Side-chain substitutions in a minibinder for 8-oxo-dGTP diphosphatase

The starting design is an 84-residue minibinder that rests two helices against 8-oxo-dGTP diphosphatase from Planctomycetota. All structures here are computed rather than measured, so every effect on binding is a prediction.

Target: MVAVVARRSRLLLIRRSDQVSAPGKFCFPGGAIEEGETEEEAVVRELREELGVRVQPVRRVWESCTEWGVHLSWWQSRLADDAPIVPNAAEVSHIGWYTIPEILGLSDLLSSNRQFLQKVLAGDIQLDLEP

Starting design: SLKRDLEKRKNELRLTIFEEILDQLRALSAAMAAAASGSKGKPSKGGGMTERQIESLAKAMMRIVLPIVNAIFDKLYEILKPHQ

Structure prediction before any mutation:
Amino acid sequence: MVAVVARRSRLLLIRRSDQVSAPGKFCFPGGAIEEGETEEEAVVRELREELGVRVQPVRRVWESCTEWGVHLSWWQSRLADDAPIVPNAAEVSHIGWYTIPEILGLSDLLSSNRQFLQKVLAGDIQLDLEP
Amino acid sequence: SLKRDLEKRKNELRLTIFEEILDQLRALSAAMAAAASGSKGKPSKGGGMTERQIESLAKAMMRIVLPIVNAIFDKLYEILKPHQ
């Protein structure tokens, strides 16, 4: 699953550490859904584990599939509080809040995330940037 | 379990390879475009690849790569699984 966290017209992005797949790429936070876990539970767990933040999943906004058959569920979410973001340095080297144009200007953006945002700009996916 | 762990690792490798292929094709396309622009000052179709061409080529390369990755991980499972 992929978590799309919006605040004040900005989206939360991470930069992947050197110790994970696609190292050094910018992407939305996310991870695998564990056995017996709902998509919503996975969003809450992954954001806590990667970023030390509490989030409220709002709704699934998109579904995609990799060329090798992995299904991705895209969940709009919001921060549950104003607690500081504490990234897990083993997985995350950087975090930031970016507008959609700023994200699309990143040369190191994960390709599926670029595709997602292009569909948002085209009107194919609806996001609430002020949740 | 061993099977679940290996499947996770396989998918991580697939993602890394795909993203690297895209990055290298984009770098090549930019280099081709720069060389064409600097040598003539005249735009040409040989300047670089479109994003659609890059994605199409990356997908074709992945169709070649995926069976190799699968075979490697099948062998890893045979080596690592418990033996009697």

Binder helix 1 meets the target's loop residues Ser21, Ala22 and Leu110, along with Lys25, Val70 and Ser111. Helix 2 reaches target Glu67, and both helices touch the neighbouring loop residue Trp68. Each step alters the parent, meaning the best design so far, and is compared with it.

1. L66M replaces a helix 2 leucine lying against target Trp68. Is the variant at least as good as the parent? Prediction: Yes, it roughly matches the parent, which is kept. Met66 also touches Trp68, suggesting that either hydrophobic chain can serve.

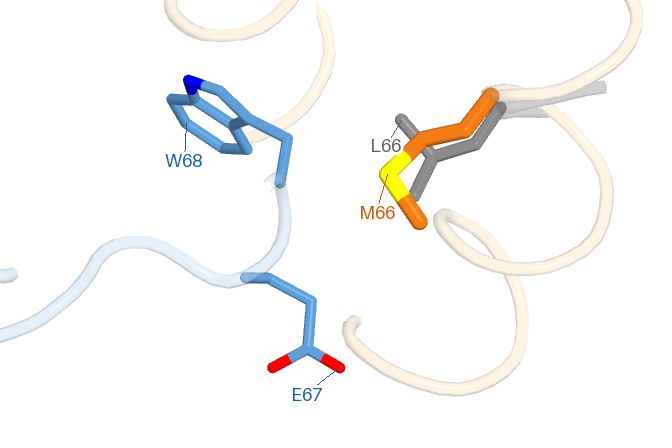
L66M beside target Glu67 and Trp68, with the old side chain gray, the new one orange and target residues blue. Only one of the repeated predictions is pictured each time, with dashes for its possible hydrogen bonds; the text goes by what most predictions agree on, which may be fewer bonds.

2. R14Y+L66I changes one residue on each helix, both touching target Trp68. Would this variant lose grip? Prediction: No, its grip would tighten greatly, and it becomes the parent. Tyr14 and Ile66 both meet Trp68, and binder Asn11 now joins them. An aromatic ring may suit the tryptophan better than arginine does, but the two substitutions' effects cannot be separated.

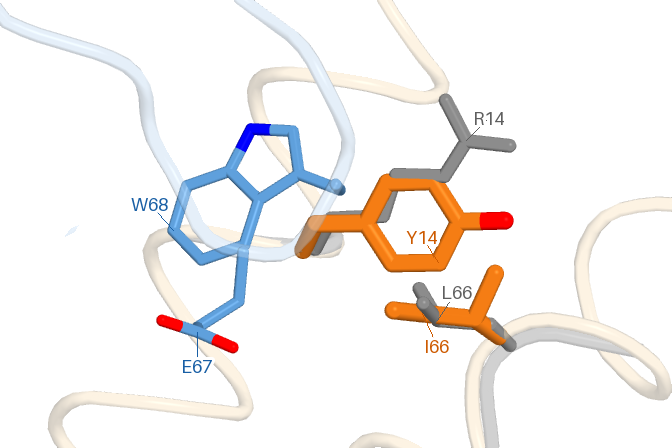
R14Y+L66I near target Glu67 and Trp68.

3. E19F+I66T replaces Ile66, against target Trp68, and helix 1's Glu19, which forms a salt bridge with target Lys25, touches Leu110 and hydrogen-bonds to Ser111's backbone and side chain. True or false: binding changes very little. Prediction: False; it deteriorates sharply. The variant has no reliable placement on the target. Phenylalanine cannot make glutamate's polar bonds and threonine offers less hydrophobic surface, so either could be responsible.

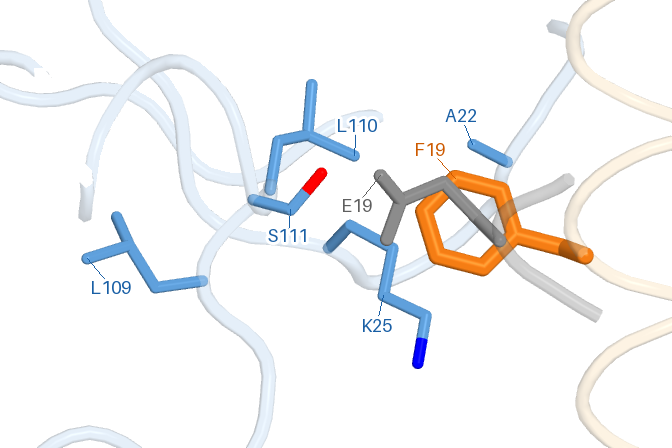
E19F among target Ala22, Lys25, Leu110 and Ser111.

4. E19K+M62Y changes that same glutamate and helix 2's Met62, which rests on target Trp68. Would this set the binder back? Prediction: Yes, binding worsens greatly. No trustworthy bound arrangement emerges. Lys19 might be repelled by target Lys25, and Tyr62 might crowd Trp68.

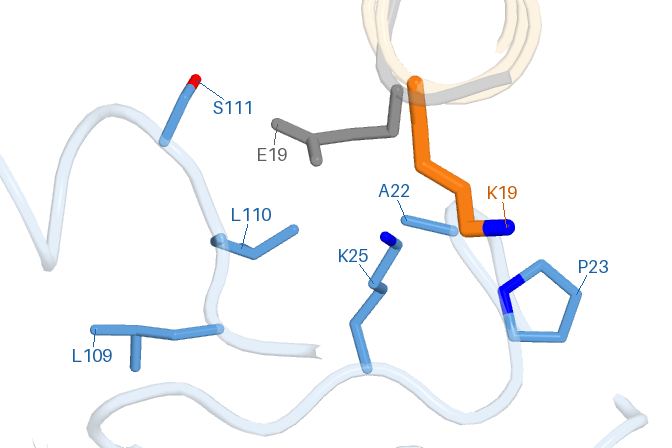
E19K overlaid on the parent's pose, near target Lys25, Leu110 and Ser111.

5. T16Y+E19N replaces helix 1's Thr16, hydrogen-bonded to the backbone of target Ala22, and Glu19, the partner of target Lys25 and Ser111. Does it tend to improve or spoil binding? Prediction: It spoils it badly. The binder's position becomes uncertain. Tyrosine may be too bulky for threonine's place, while asparagine lacks glutamate's reach and charge.

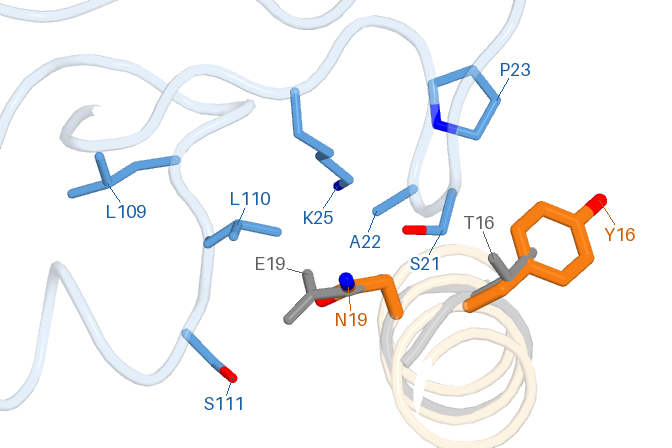
T16Y+E19N overlaid on the parent's pose, near target Ala22, Lys25 and Ser111.

6. L15K+L22I alters two helix 1 leucines: Leu15 contacts target Ala22 and Trp68, while Leu22 only grazes target Ser111. Does the variant clear the bar set by the parent? Prediction: No, it falls far short. There is no dependable complex to explain why, though Lys15 might bring positive charge too near target Arg16.

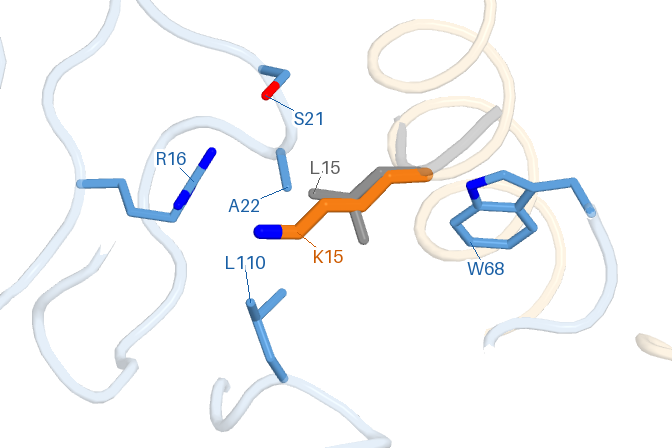
L15K overlaid on the parent's pose, near target Arg16, Ala22 and Trp68.

7. L15E puts an acid in place of the leucine touching target Ala22 and Trp68. Would the binder's hold loosen? Prediction: No, it would tighten, and this variant is the new parent. Glu15 keeps both contacts, adding a salt bridge to Arg16 on a target strand and a hydrogen bond to target Ser21. Binder Glu19 also gains contact with Ala22. The benefit probably comes from engaging polar partners that leucine could not use.

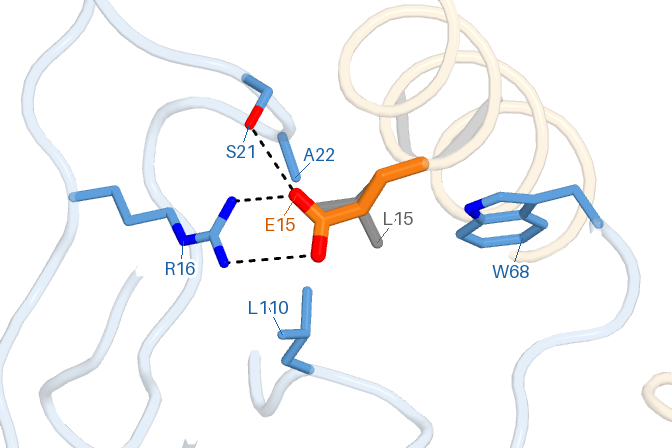
L15E among target Arg16, Ser21, Ala22 and Trp68.

8. Y14T+F18E removes two helix 1 rings that lie against target Trp68. True or false: this makes little difference to binding. Prediction: False; binding deteriorates severely. Both new residues still touch Trp68, but Glu18 sits near the like charge of target Glu67, and binder Glu15 loses its hold on target Ser21 and Ala22. Repulsion and lost aromatic surface plausibly outweigh new contacts elsewhere, such as binder Arg4's hydrogen bond to the backbone of target Ile33.

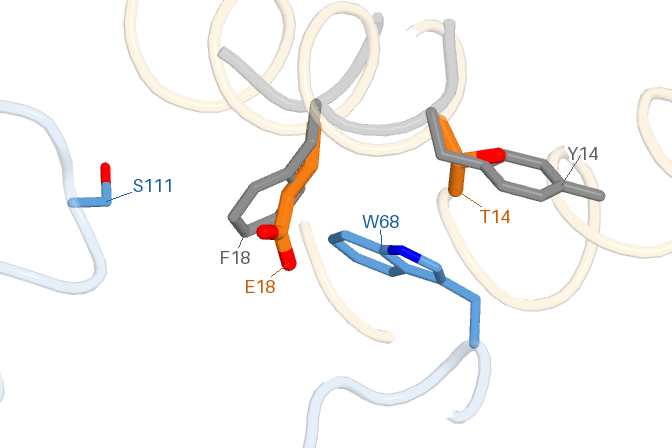
Y14T+F18E with target Trp68 and Ser111.

9. Y14T alone exchanges the tyrosine on target Trp68, leaving binder Phe18 intact. Would this be a move backward? Prediction: Yes, binding worsens, though less than in step 8. Thr14 still reaches Trp68, but binder Glu15 loses its contacts with target Arg16, Ser21 and Ala22. A larger residue at 14 may help seat its neighbour.

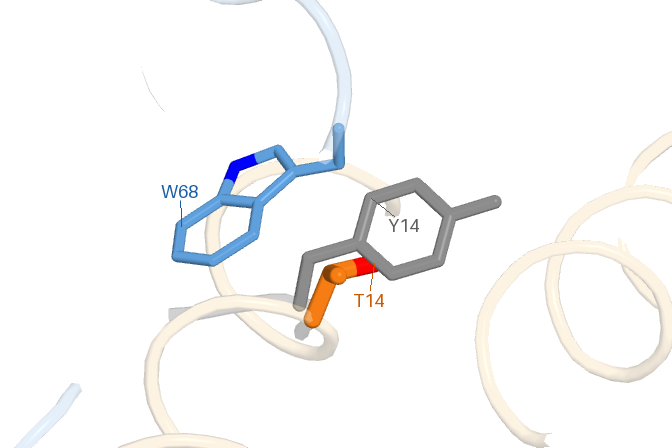
Y14T beside target Trp68.

10. Y14F+H83L removes the hydroxyl from the ring on target Trp68 and replaces a helix 2 histidine with no lasting target contact. Does it help or harm binding? Prediction: It helps, and both substitutions are carried forward. Phe14 stays on Trp68, binder Ile66 gains contact with target Glu67, and Leu83 remains unengaged. A more hydrophobic ring may suit the tryptophan, although a contribution from Leu83 cannot be excluded.

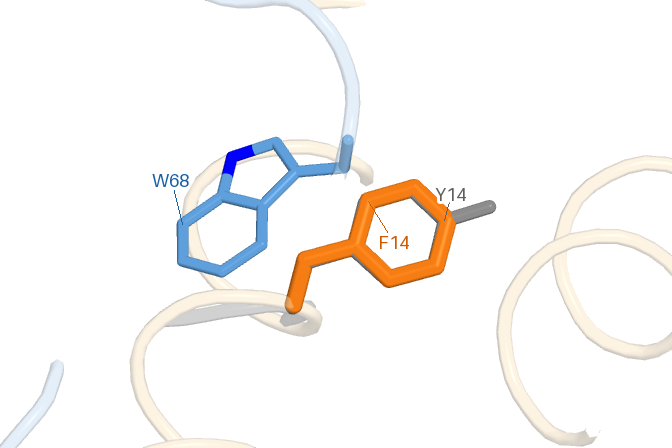
Y14F beside target Trp68.

11. E19Y replaces the glutamate that now touches target Ala22, Leu110 and Ser111, hydrogen-bonding to that serine's backbone and side chain. Does the variant measure up to the parent? Prediction: No, it falls short. Tyr19 keeps the packing and backbone bond and touches target Lys25, but loses the bond to the serine side chain. Binder Glu12 loses its contact with target Ser21, and binder Thr16 its bond to Ala22, suggesting that the ring disturbs helix 1's fit.

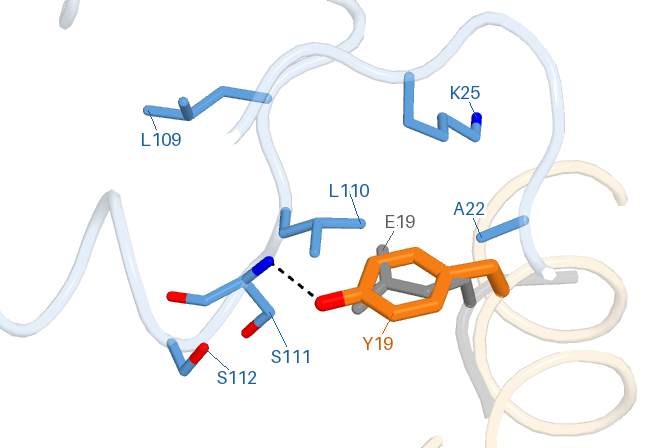
E19Y among target Ala22, Lys25, Leu110 and Ser111.

12. F14L+E19Q changes the ring on target Trp68 and the acid bonded to target Ser111. If made, would this variant lose grip? Prediction: Yes, its grip would loosen greatly. Leu14 still meets Trp68, but Gln19 retains only target Leu110, and binder Glu15 loses its bonds to target Arg16 and Ser21. An amide seems a poor stand-in for the carboxylate, though Leu14 may share the blame.

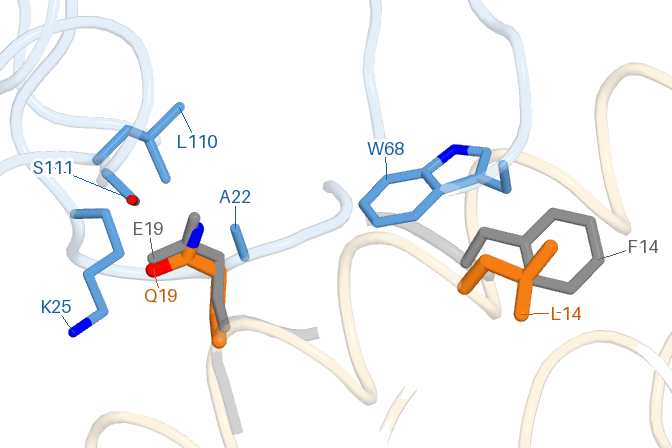
F14L+E19Q with target Trp68, Leu110 and Ser111.

13. L22G strips away a side chain that just brushes target Ser111. True or false: binding hardly changes. Prediction: True, and the parent stays. Gly22 makes no persistent target contact. Binder Glu19 and Glu51 gain salt bridges to target Lys25 and Arg114 respectively, while binder Arg26 nears the like charge of Lys25. The leucine appears to add little to the interface.

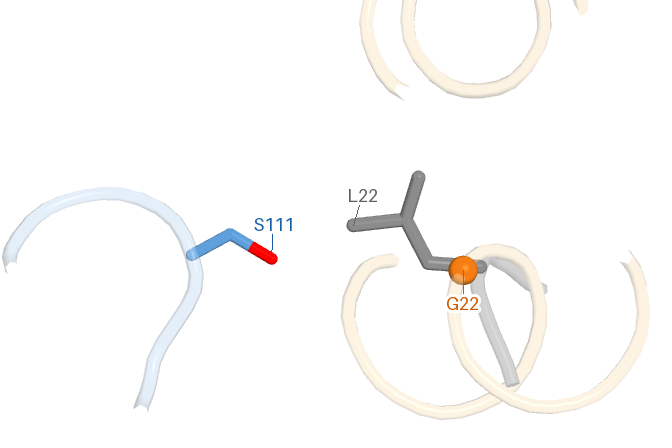
L22G beside target Ser111.

14. E12M+F14M replaces helix 1's Glu12, against target Ser21, and Phe14, against target Trp68. Would the binder lose ground? Prediction: No, it is more like standing still, so the parent is retained. Each methionine keeps its predecessor's contact. A long, flexible hydrophobic chain can probably cover the tryptophan much as a ring does.

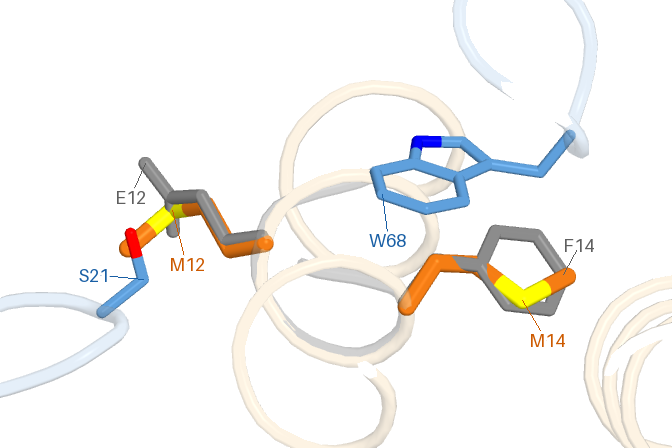
E12M+F14M with target Ser21 and Trp68.

15. F18L+D23R changes Phe18, on target Trp68, and helix 1's Asp23, salt-bridged to target Lys25. Is binding likely to improve or suffer? Prediction: It suffers. Leu18 still touches Trp68, but Arg23 finds no stable partner, and binder Glu19 pairs with Lys25 while leaving target Ala22. The charge reversal, the lost ring or both could account for the decline.

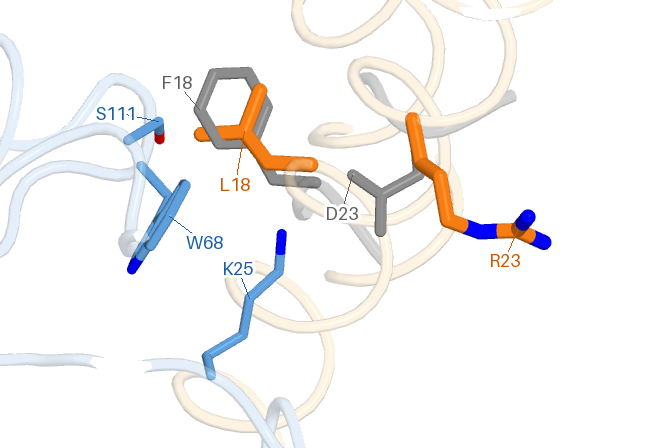
F18L+D23R with target Lys25, Trp68 and Ser111.

16. F14I swaps the ring on target Trp68 for a branched aliphatic chain. Does this variant at least equal the parent? Prediction: No, it falls far below it. The binder cannot be placed with confidence. Isoleucine, like threonine, branches next to the backbone, which may strain the helix or fit poorly against Trp68.

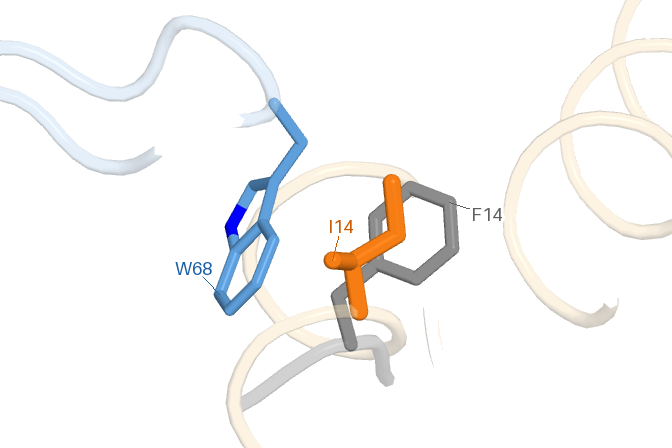
F14I beside target Trp68.

17. F18D+E19N replaces Phe18, on target Trp68, and Glu19, which meets target Ala22, Leu110 and Ser111. Would the grip weaken? Prediction: Yes, drastically. Asp18 still touches Trp68, while Asn19 keeps only Leu110 and the bond to Ser111's backbone. Binder Glu15 and Thr16 lose their polar bonds to the target. Both shorter side chains may fit poorly, unsettling their neighbours along the helix.

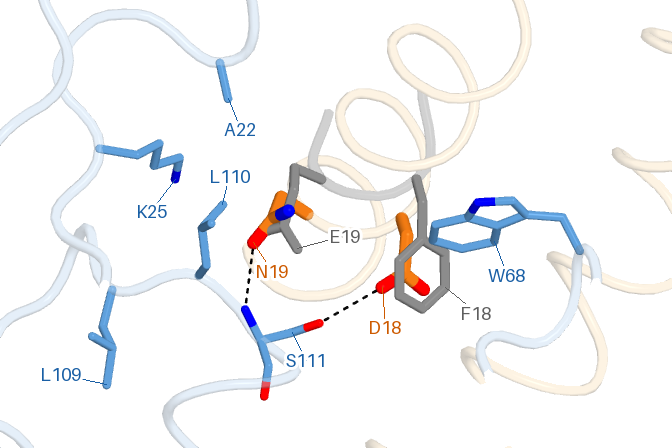
F18D+E19N with target Ala22, Trp68, Leu110 and Ser111.

The best design overall comes from step 10 and carries R14F+L15E+L66I+H83L. It is predicted to bind far better than the start, with a confidently modelled interface.

Final design: SLKRDLEKRKNELFETIFEEILDQLRALSAAMAAAASGSKGKPSKGGGMTERQIESLAKAMMRIVIPIVNAIFDKLYEILKPLQ

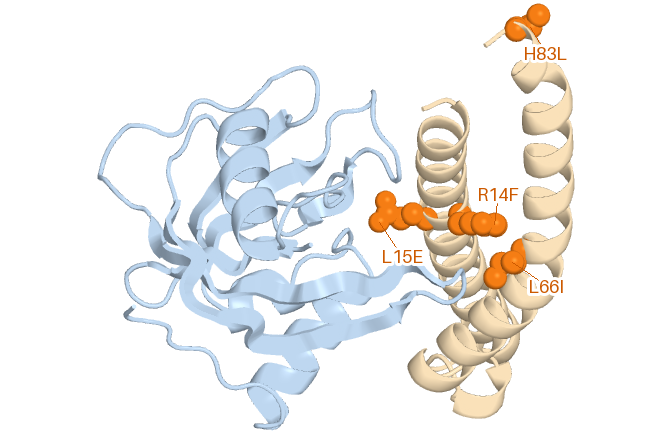
The final complex, with the target pale blue, the binder pale orange and the side chains of R14F+L15E+L66I+H83L as orange spheres.

What does this target want from a binder? The predictions favor hydrophobic cover for target Trp68, supplied by binder Phe14, Phe18, Met62 and Ile66. Position 14 does well with an aromatic ring and appears to tolerate methionine, but fares poorly with threonine or isoleucine. Every variant lacking Phe18 does worse, although each carries a second substitution.

Beside that patch, the predictions favor acids on helix 1: Glu15 for target Arg16 and Ser21, Glu19 for target Ser111 and sometimes Lys25, and Asp23 for Lys25. Binder Thr16 adds a hydrogen bond to the backbone of target Ala22, whereas binder Leu22 seems dispensable. No variant that replaces Glu19 keeps up with its parent. On the evidence of paired substitutions, the predictions also argue against positive charge at binder positions 15, 19 and 23, and against an acid at 18, close to target Glu67.